Designing an antibody Fv against an ImmA/IrrE family metallo-endopeptidase

The target is an ImmA/IrrE family metallo-endopeptidase from Arcanobacterium, or possibly one domain of it. The site is mostly helical and mixes hydrophobic side chains with histidines and exposed backbone. All structures and binding effects here are computed predictions, not measurements.

Target: MTVEELEQFIESHGVKIVYTPQLETCGGYSKQHQTIYMPGSYQSLPKNALSVLAHEYAHHLLGHDGPQPPTEEERADRLAAQLIISPTEYELAEKLHEGQLSAIAEELGVTTWIVKAYQRCLRVS

Starting antibody: VH: EVQLVQSGAEVKKPGSSVKVSCKASGYTFTNPVIHWVRQAPGQSLEWIGYINRDTGKTDYNQKFKNRATLTVDNPTNTAYMELSSLRSEDTAFYYCVNEYTQHSYWGQGTLVTVSS VL: DIQLTQSPSTLSASVGDRVTITCRASESPKKRVLVLHTWFQQKPGKAPKLLMYAASILGSGVPSRFSGSGSGTEFTLTISSLQPDDFATYYCQQLRPGLVSFGQGTKVEVK

Predicted structure:
């Protein structure tokens, strides 16, 4: 799945996406404005953009408003991972790379922290 | 509170067009996307397309791409679905829908009957 | 190329029964597509009502006896203890970029 595909999906559900230089490494979600804010630099960093965009959209899906406690941030991470990581592709990547986290993340085109979140879903479900 | 109020039932002849309206009451910009869905009597739901009221962007189910036209009139807070070249199989309840997540607001439905 | 198939198409059940409805999507062989799975309840003469979205999140005001799970091509809706208000037709829905699909429905009838 590409960043453009995820953006089109999010926008088709009435959530705006704004890339801004005022953010360096973290995204944000405003429930009031129905808007995801993305670091402007991530327009050239597709793995970061995909992972952060999915995380902020997960805040929207969970109905989050404002800062969240660590448990709710973890829920958002797990939901984001489930949205953008295919179980079939994950199994193949894990076999191919023998559990090597960074190699799996590179294969899947996502960040390592989203792969870690996916692995936690496998334990909790 | 959001209400979606649709225009009344219509009886149409094959080959004609129908335009169904959907007026939002109490609805004020939390989600600008209006979907249109139909349901033939006793049958499943079928997605027609959506329109974003803020940007005017539309997207259509390929089945309807050449026959359906979705528009909005923002001053009156009203969305429209027009379906042309009507056939008997277009007989259905037509719904406008605002959002499929968290809260899902549906119009009351408009029966369109196409009879020869 | 997406078809959603629900099983069963009709289900006879009694109050208190555990009811499970399955929705299966046709699978694209080459790429994972972002999907959100949604469940609706519909009673005769009324518009559908949202039950579940994103596979497992309850809609606003929906009783906790409803639960959902699944990912990829298979999704389930479970009613842990069927109530009289739950006799209705249930539709699964899949939201994809540029496409919204509905299953054919499952009618839950009194036994």
């Amino acid at each position: 799945m590409t960043v453009e595909e995820l953006e089109q999906f999010i926008e088709s559900h009435g959530v705006k996406i704004v890339y801004t230089p005022q953010l360096e490494t973290c995204g944000g979600y405003s429930k009031q404005h129905q808007t995801i804010y993305m670091p402007g630099s991530y327009q050239s960093l597709p793995k970061n953009a995909l992972s952060v965009l999915a995380h902020e959209y997960a805040h929207h899906l969970l109905g989050h408003d404002g800062p969240q406690p660590p448990t709710e941030e973890e829920r958002a991470d797990r939901l984001a991972a489930q949205l953008i990581i295919s179980p079939t592709e994950y199994e193949l990547a894990e076999k191919l790379h023998e559990g090597q986290l960074s190699a799996i993340a590179e294969e899947l085109g996502v960040t390592t922290w989203i792969v870690k979140a996916y692995q936690r879903c496998l334990r909790v479900s | 509170e959001v209400q979606l109020v649709q225009s009344g039932a219509e009886v149409k002849k094959p080959g004609s067009s129908v335009k169904v309206s959907c007026k939002a009451s109490g609805y004020t910009f939390t989600n600008p996307v209006i979907h249109w869905v139909r349901q033939a009597p006793g049958q499943s739901l079928e997605w027609i397309g959506y329109i974003n009221r803020d940007t005017g962007k539309t997207d259509y189910n390929q089945k309807f791409k050449n026959r359906a036209t979705l528009t909005v009139d923002n001053p009156t807070n009203t969305a429209y679905m027009e379906l042309s070249s009507l056939r008997s199989e277009d007989t259905a309840f037509y719904y406008c829908v605002n959002e499929y997540t968290q809260h899902s607001y549906w119009g009351q439905g408009t029966l369109v009957t196409v009879s020869s | 190329d997406i078809q959603l198939t629900q099983s069963p198409s009709t289900l006879s059940a009694s109050v208190g029964d555990r009811v499970t409805i399955t929705c299966r999507a046709s699978e694209s062989p080459k790429k994972r597509v972002l999907v959100l799975h949604t469940w609706f309840q519909q009673k005769p003469g009324k518009a559908p009502k949202l039950l579940m979205y994103a596979a497992s999140i309850l809609g606003s005001g929906v009783p906790s006896r409803f639960s959902g799970s699944g990912s990829g091509t298979e999704f389930t809706l479970t009613i842990s203890s069927l109530q009289p208000d739950d006799f209705a037709t249930y539709y699964c829905q899949q939201l994809r970029p540029g496409l919204v699909s509905f299953g054919q429905g499952t009618k839950v009838e009194v036994k």

Numbering is sequential along each chain. Antibody residues are marked heavy or light, and unmarked residues belong to the target. Initially, the light chain lies against M1, F9, H13, L61 and L83, while the heavy chain meets S12, H13, G14 and H60. Each mutant is built from and compared with the reference, the best design so far.

Heavy N31 hydrogen-bonds to the backbone of H13, and heavy V33 rests against that histidine. What do heavy N31Q and V33Y do together? Predicted affinity is far lower, and the complex cannot be modelled reliably. The larger side chains may crowd the site, though neither swap can be blamed alone.

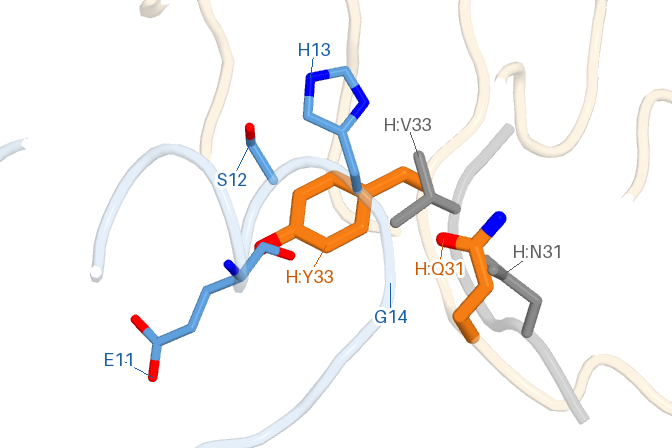
Heavy V33Y and N31Q near S12, H13 and G14, with old side chains gray, new ones orange and target residues blue. The close-ups each come from a single predicted structure, whose polar contacts are dashed; the text counts only contacts that most of the models share.

Light L36 touches F9 and L61, and light P97 also meets F9. How does a mutant with light L36T and P97H fare? It ranks about level, so the reference stays. The threonine hydrogen-bonds to H13, while the new histidine finds no lasting partner. Added hydrogen bonds, including heavy-chain ones to K31 and Q34, may offset the lost packing.

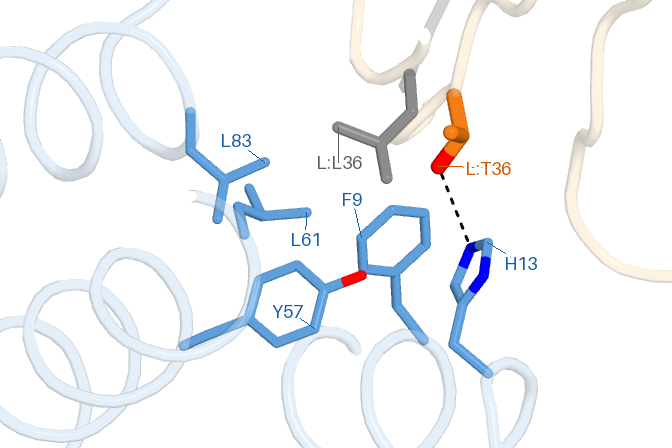
Light L36T beside F9, H13 and L61.

What about light R32T with A54W, where the arginine grazes M1, I84 and E89 and the alanine has no stable contact? The pair comes out behind in the prediction. The threonine meets M1 and the tryptophan reaches F9, L79 and L83, but light P97 leaves F9 and heavy Y50 leaves S12. The added bulk may displace useful contacts.

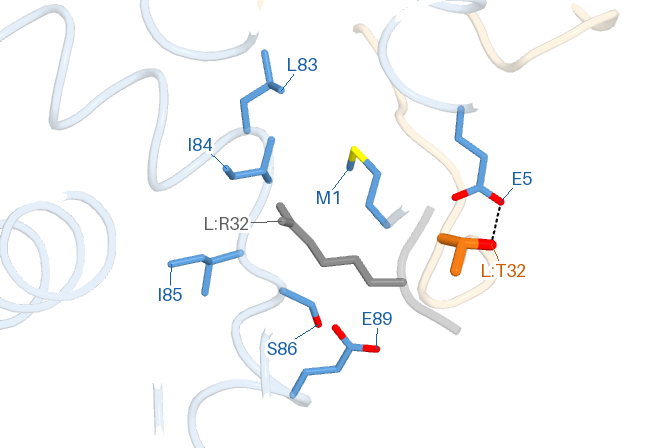
Light R32T near M1, I84 and E89.

Heavy Q102 hydrogen-bonds to the backbone of H60. What follows from heavy Q102I? This mutant ranks higher and becomes the reference. Isoleucine packs against H60, heavy E99 gains a hydrogen bond to that histidine, and heavy V33 and H35 engage S12. A branched hydrophobic side chain seems to seat the heavy chain better.

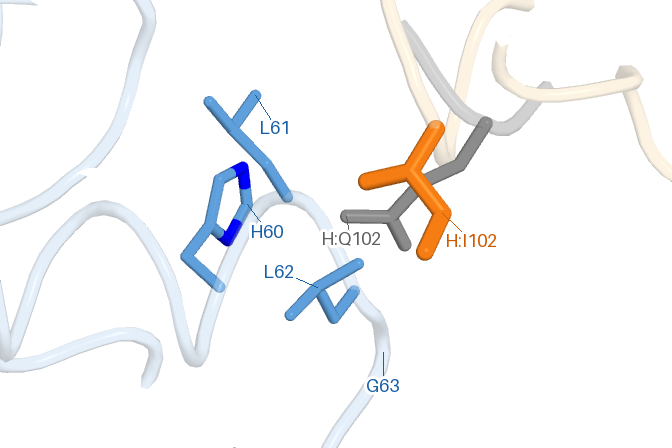
Heavy Q102I beside H60 and L61.

With heavy E99 bonded to H60 and heavy I102 resting against it, what is the effect of heavy E99N plus I102N? The mutant is expected to be a weaker binder. Neither asparagine holds on to the target, and heavy V33 and H35 lose S12. Small neutral amides probably cannot replace glutamate's reach and isoleucine's hydrophobic surface.

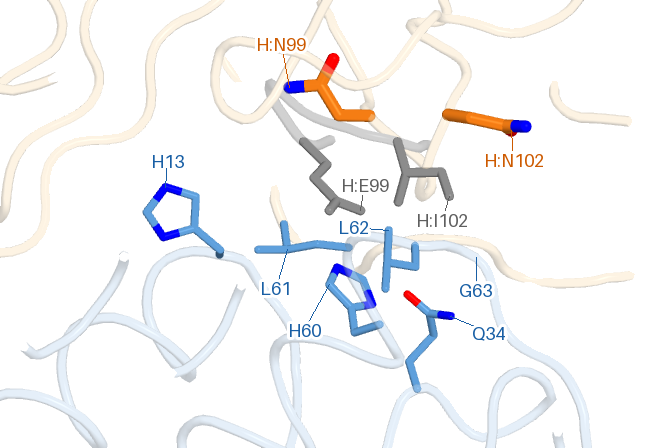
Heavy I102N and E99N near H13, H60 and L61.

Light Y53, a framework residue, lies against L61 and hydrogen-bonds to its backbone. Where does light Y53T rank? Predicted affinity is essentially unchanged, and the reference stands. Threonine loses L61 and the antibody shifts, bringing heavy N31 to Q34 and heavy Y100 to K31 and Q34, which may compensate.

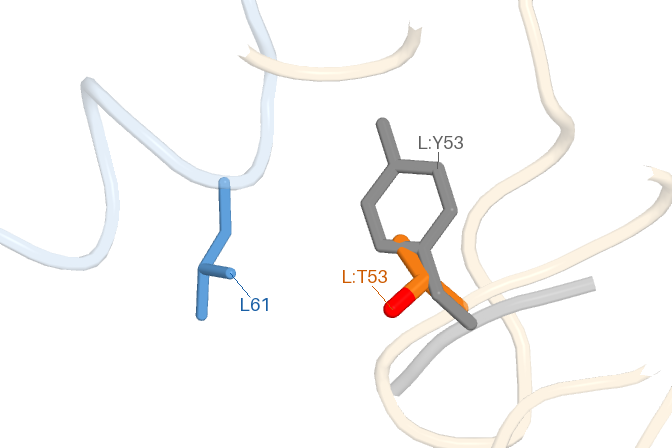
Light Y53T beside L61.

Light L36 sits against F9 and L61, whereas light R96 only brushes F9. What happens with light L36Y and R96M? The mutant ranks far lower, with no dependable placement on the target. Tyrosine may be too large for the leucine's space, but removing the arginine could also matter.

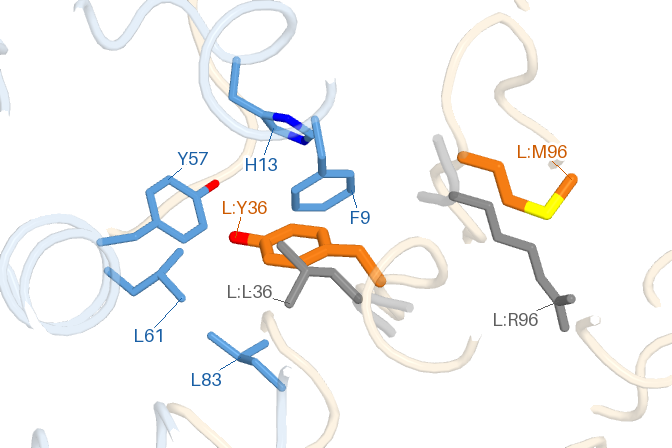
Light L36Y and R96M near F9, Y57 and L61.

How does heavy E99F fare, replacing the glutamate that hydrogen-bonds to H60? It falls far behind in the prediction, and no trustworthy binding arrangement emerges. A bulky ring that cannot make that bond probably suits this polar spot poorly.

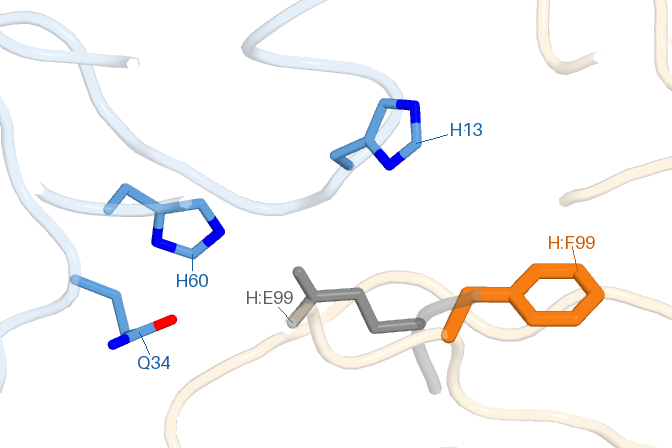
Heavy E99F near H13, Q34 and H60.

Light R32 now packs against M1 and uses its backbone to hydrogen-bond to M1 and E89. Light L34 touches M1, F9 and L83. What do light R32G and L34R bring? A much weaker binder is expected. Glycine only skims M1 and E5. The new arginine keeps M1 and L83 and forms a salt bridge with E89, but loses F9, and the antibody shifts away from S12. A looser loop or a charge in the hydrophobic patch could be responsible.

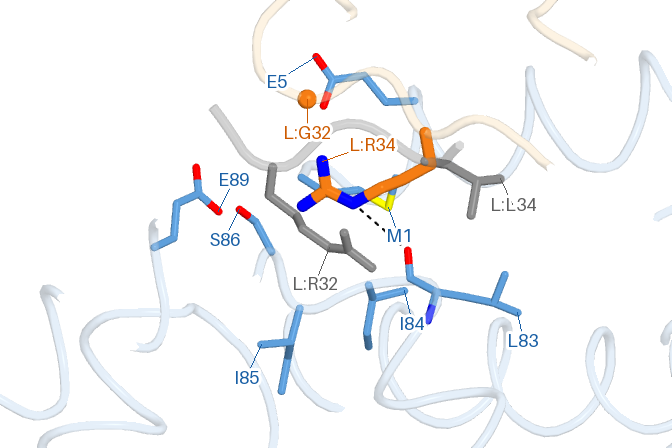
Light L34R and R32G near M1, L83 and E89.

Light R32 still holds M1 and E89, while light V35 has no persistent contact. How do light R32N and V35T compare? Predicted affinity is higher, and both swaps enter the reference. Asparagine keeps the backbone bond to M1 and lies against E89, and threonine just reaches L83. These modest contact changes do not clearly explain the gain, and neither swap is tested alone.

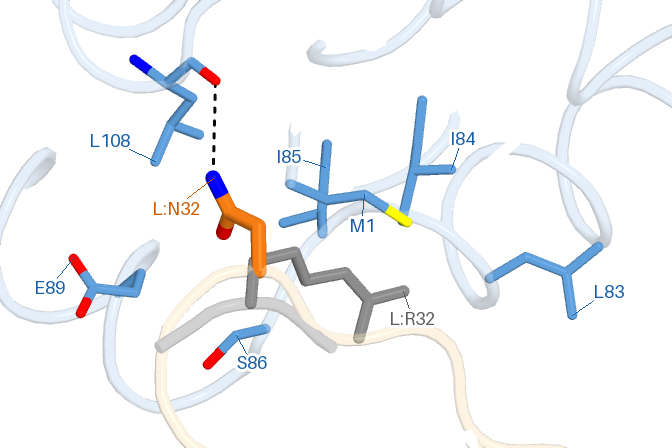
Light R32N near M1, I84 and E89.

In this reference, heavy E99 still bonds to H60. What does heavy E99F do here? Again the mutant ranks far lower and cannot be placed with confidence. The repeat strengthens the inference that phenylalanine fits this position badly.

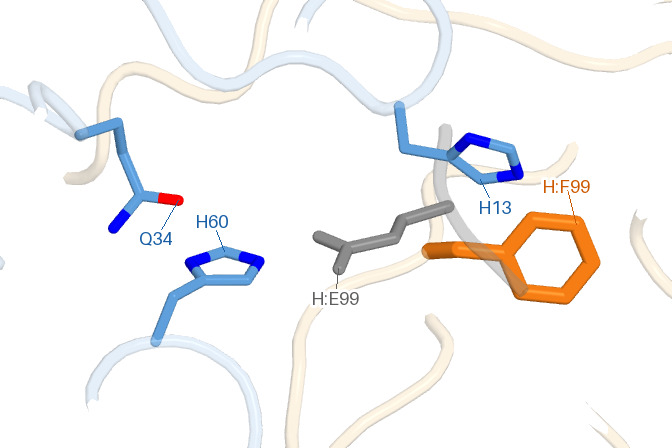
Heavy E99F with H13, Q34 and H60.

Heavy V33 now touches S12 and G14, and heavy T101 touches L61. What comes of heavy V33A with T101P? Predicted affinity is much lower. Alanine meets H13 instead, proline hardly reaches H13 and L61, and the bonds from heavy E99 to H60 and light N32 to M1 disappear. Proline may distort the loop, or alanine may leave a gap.

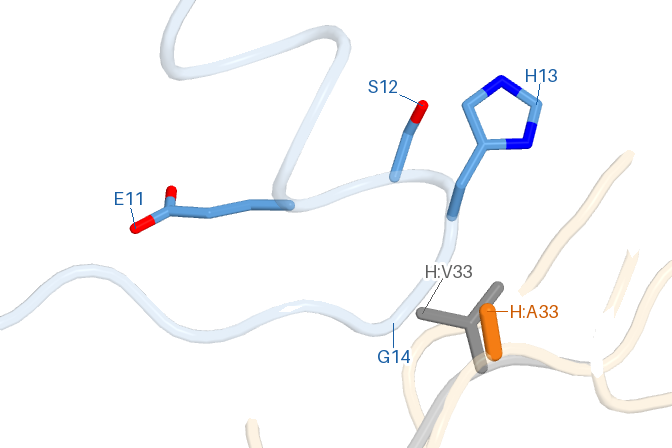
Heavy V33A beside S12, H13 and G14.

Heavy I102 rests against H60. How does heavy I102D turn out? It comes out far behind in the prediction. Aspartate makes no stable contact, and heavy E99 loses its bond to H60. Together with the glutamine and asparagine results, this suggests a preference for hydrophobic packing here.

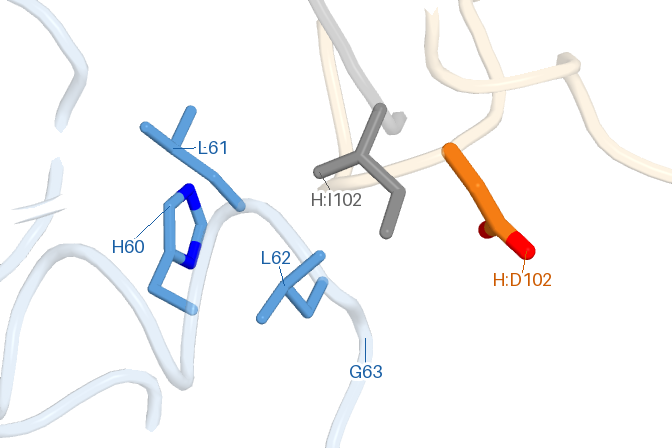
Heavy I102D beside H60 and L61.

Heavy Y100 lies against H13, and light L34 against M1, F9 and L83. What results from heavy Y100N with light L34V? This mutant is expected to be a stronger binder and becomes the reference. Asparagine packs against G14 and H60 and hydrogen-bonds to Q34 and, through its own backbone, to H60. Valine covers M1, L6 and F9. Heavy E99 switches its bond from H60 to H13, and heavy I102 gains L61. The smaller side chains may allow a closer fit, though their separate shares are unknown.

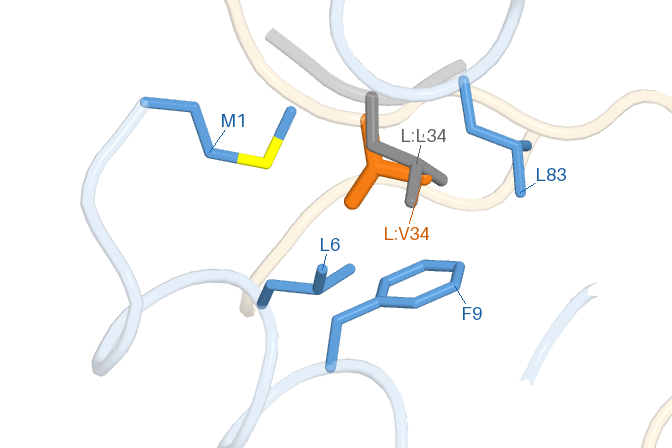
Light L34V among M1, L6, F9 and L83.

Heavy N31 now touches G14. What is the effect of heavy N31K? The mutant ranks lower. Lysine merely grazes Q34, and although heavy D54 gains a salt bridge with K16, light K31 loses one with E5. A long, charged side chain may fit this edge less well than a compact one.

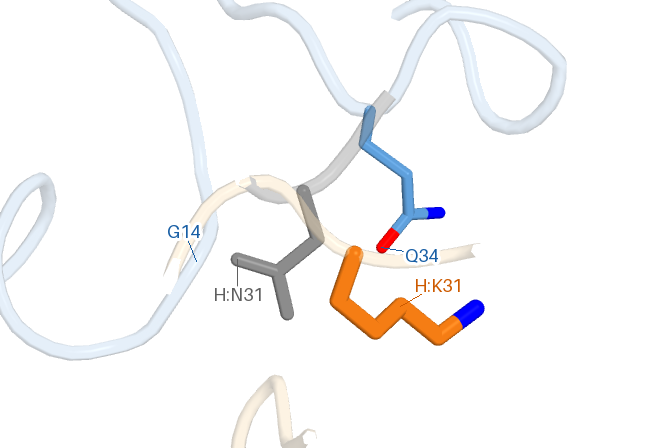
Heavy N31K near G14 and Q34.

The best design carries heavy Y100N and Q102I with light R32N, L34V and V35T. It ranks far higher than the starting antibody, and its interface is predicted with confidence.

Best design: VH: EVQLVQSGAEVKKPGSSVKVSCKASGYTFTNPVIHWVRQAPGQSLEWIGYINRDTGKTDYNQKFKNRATLTVDNPTNTAYMELSSLRSEDTAFYYCVNENTIHSYWGQGTLVTVSS VL: DIQLTQSPSTLSASVGDRVTITCRASESPKKNVVTLHTWFQQKPGKAPKLLMYAASILGSGVPSRFSGSGSGTEFTLTISSLQPDDFATYYCQQLRPGLVSFGQGTKVEVK

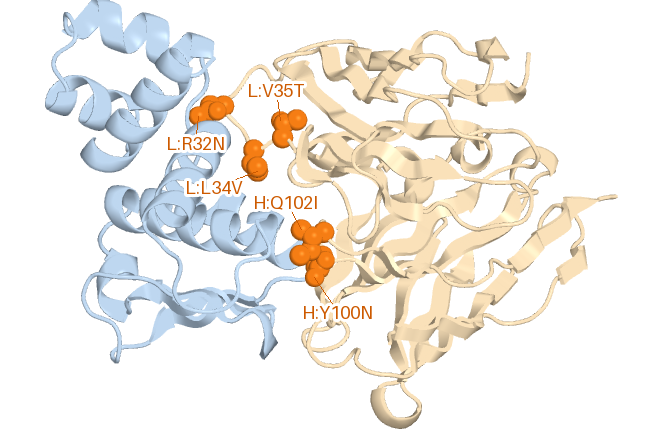
The whole complex, with the target pale blue, the antibody pale orange and the changed side chains as orange spheres.

The predictions favor compact hydrophobic side chains over the patch around F9, supplied by light V34, L36, L95 and P97. Beside it, light N32 holds the backbones of M1 and I84, and light K31 pairs with E5. On the heavy chain, the clearest preference is isoleucine at 102, against H60 and L61. Polar heavy E99 and N100 supply hydrogen bonds to H13, Q34 and H60, while modestly sized heavy N31 and V33 sit against G14 and S12. Light 53 is more forgiving and accepts threonine.

The predictions argue against phenylalanine at heavy 99, aspartate at heavy 102 and lysine at heavy 31. With less certainty, because the swaps come in pairs, they also disfavor tyrosine or alanine at heavy 33, proline at heavy 101, arginine at light 34 and tyrosine at light 36. Overall, they favor a close fit around F9, H13 and H60 over added bulk or charge.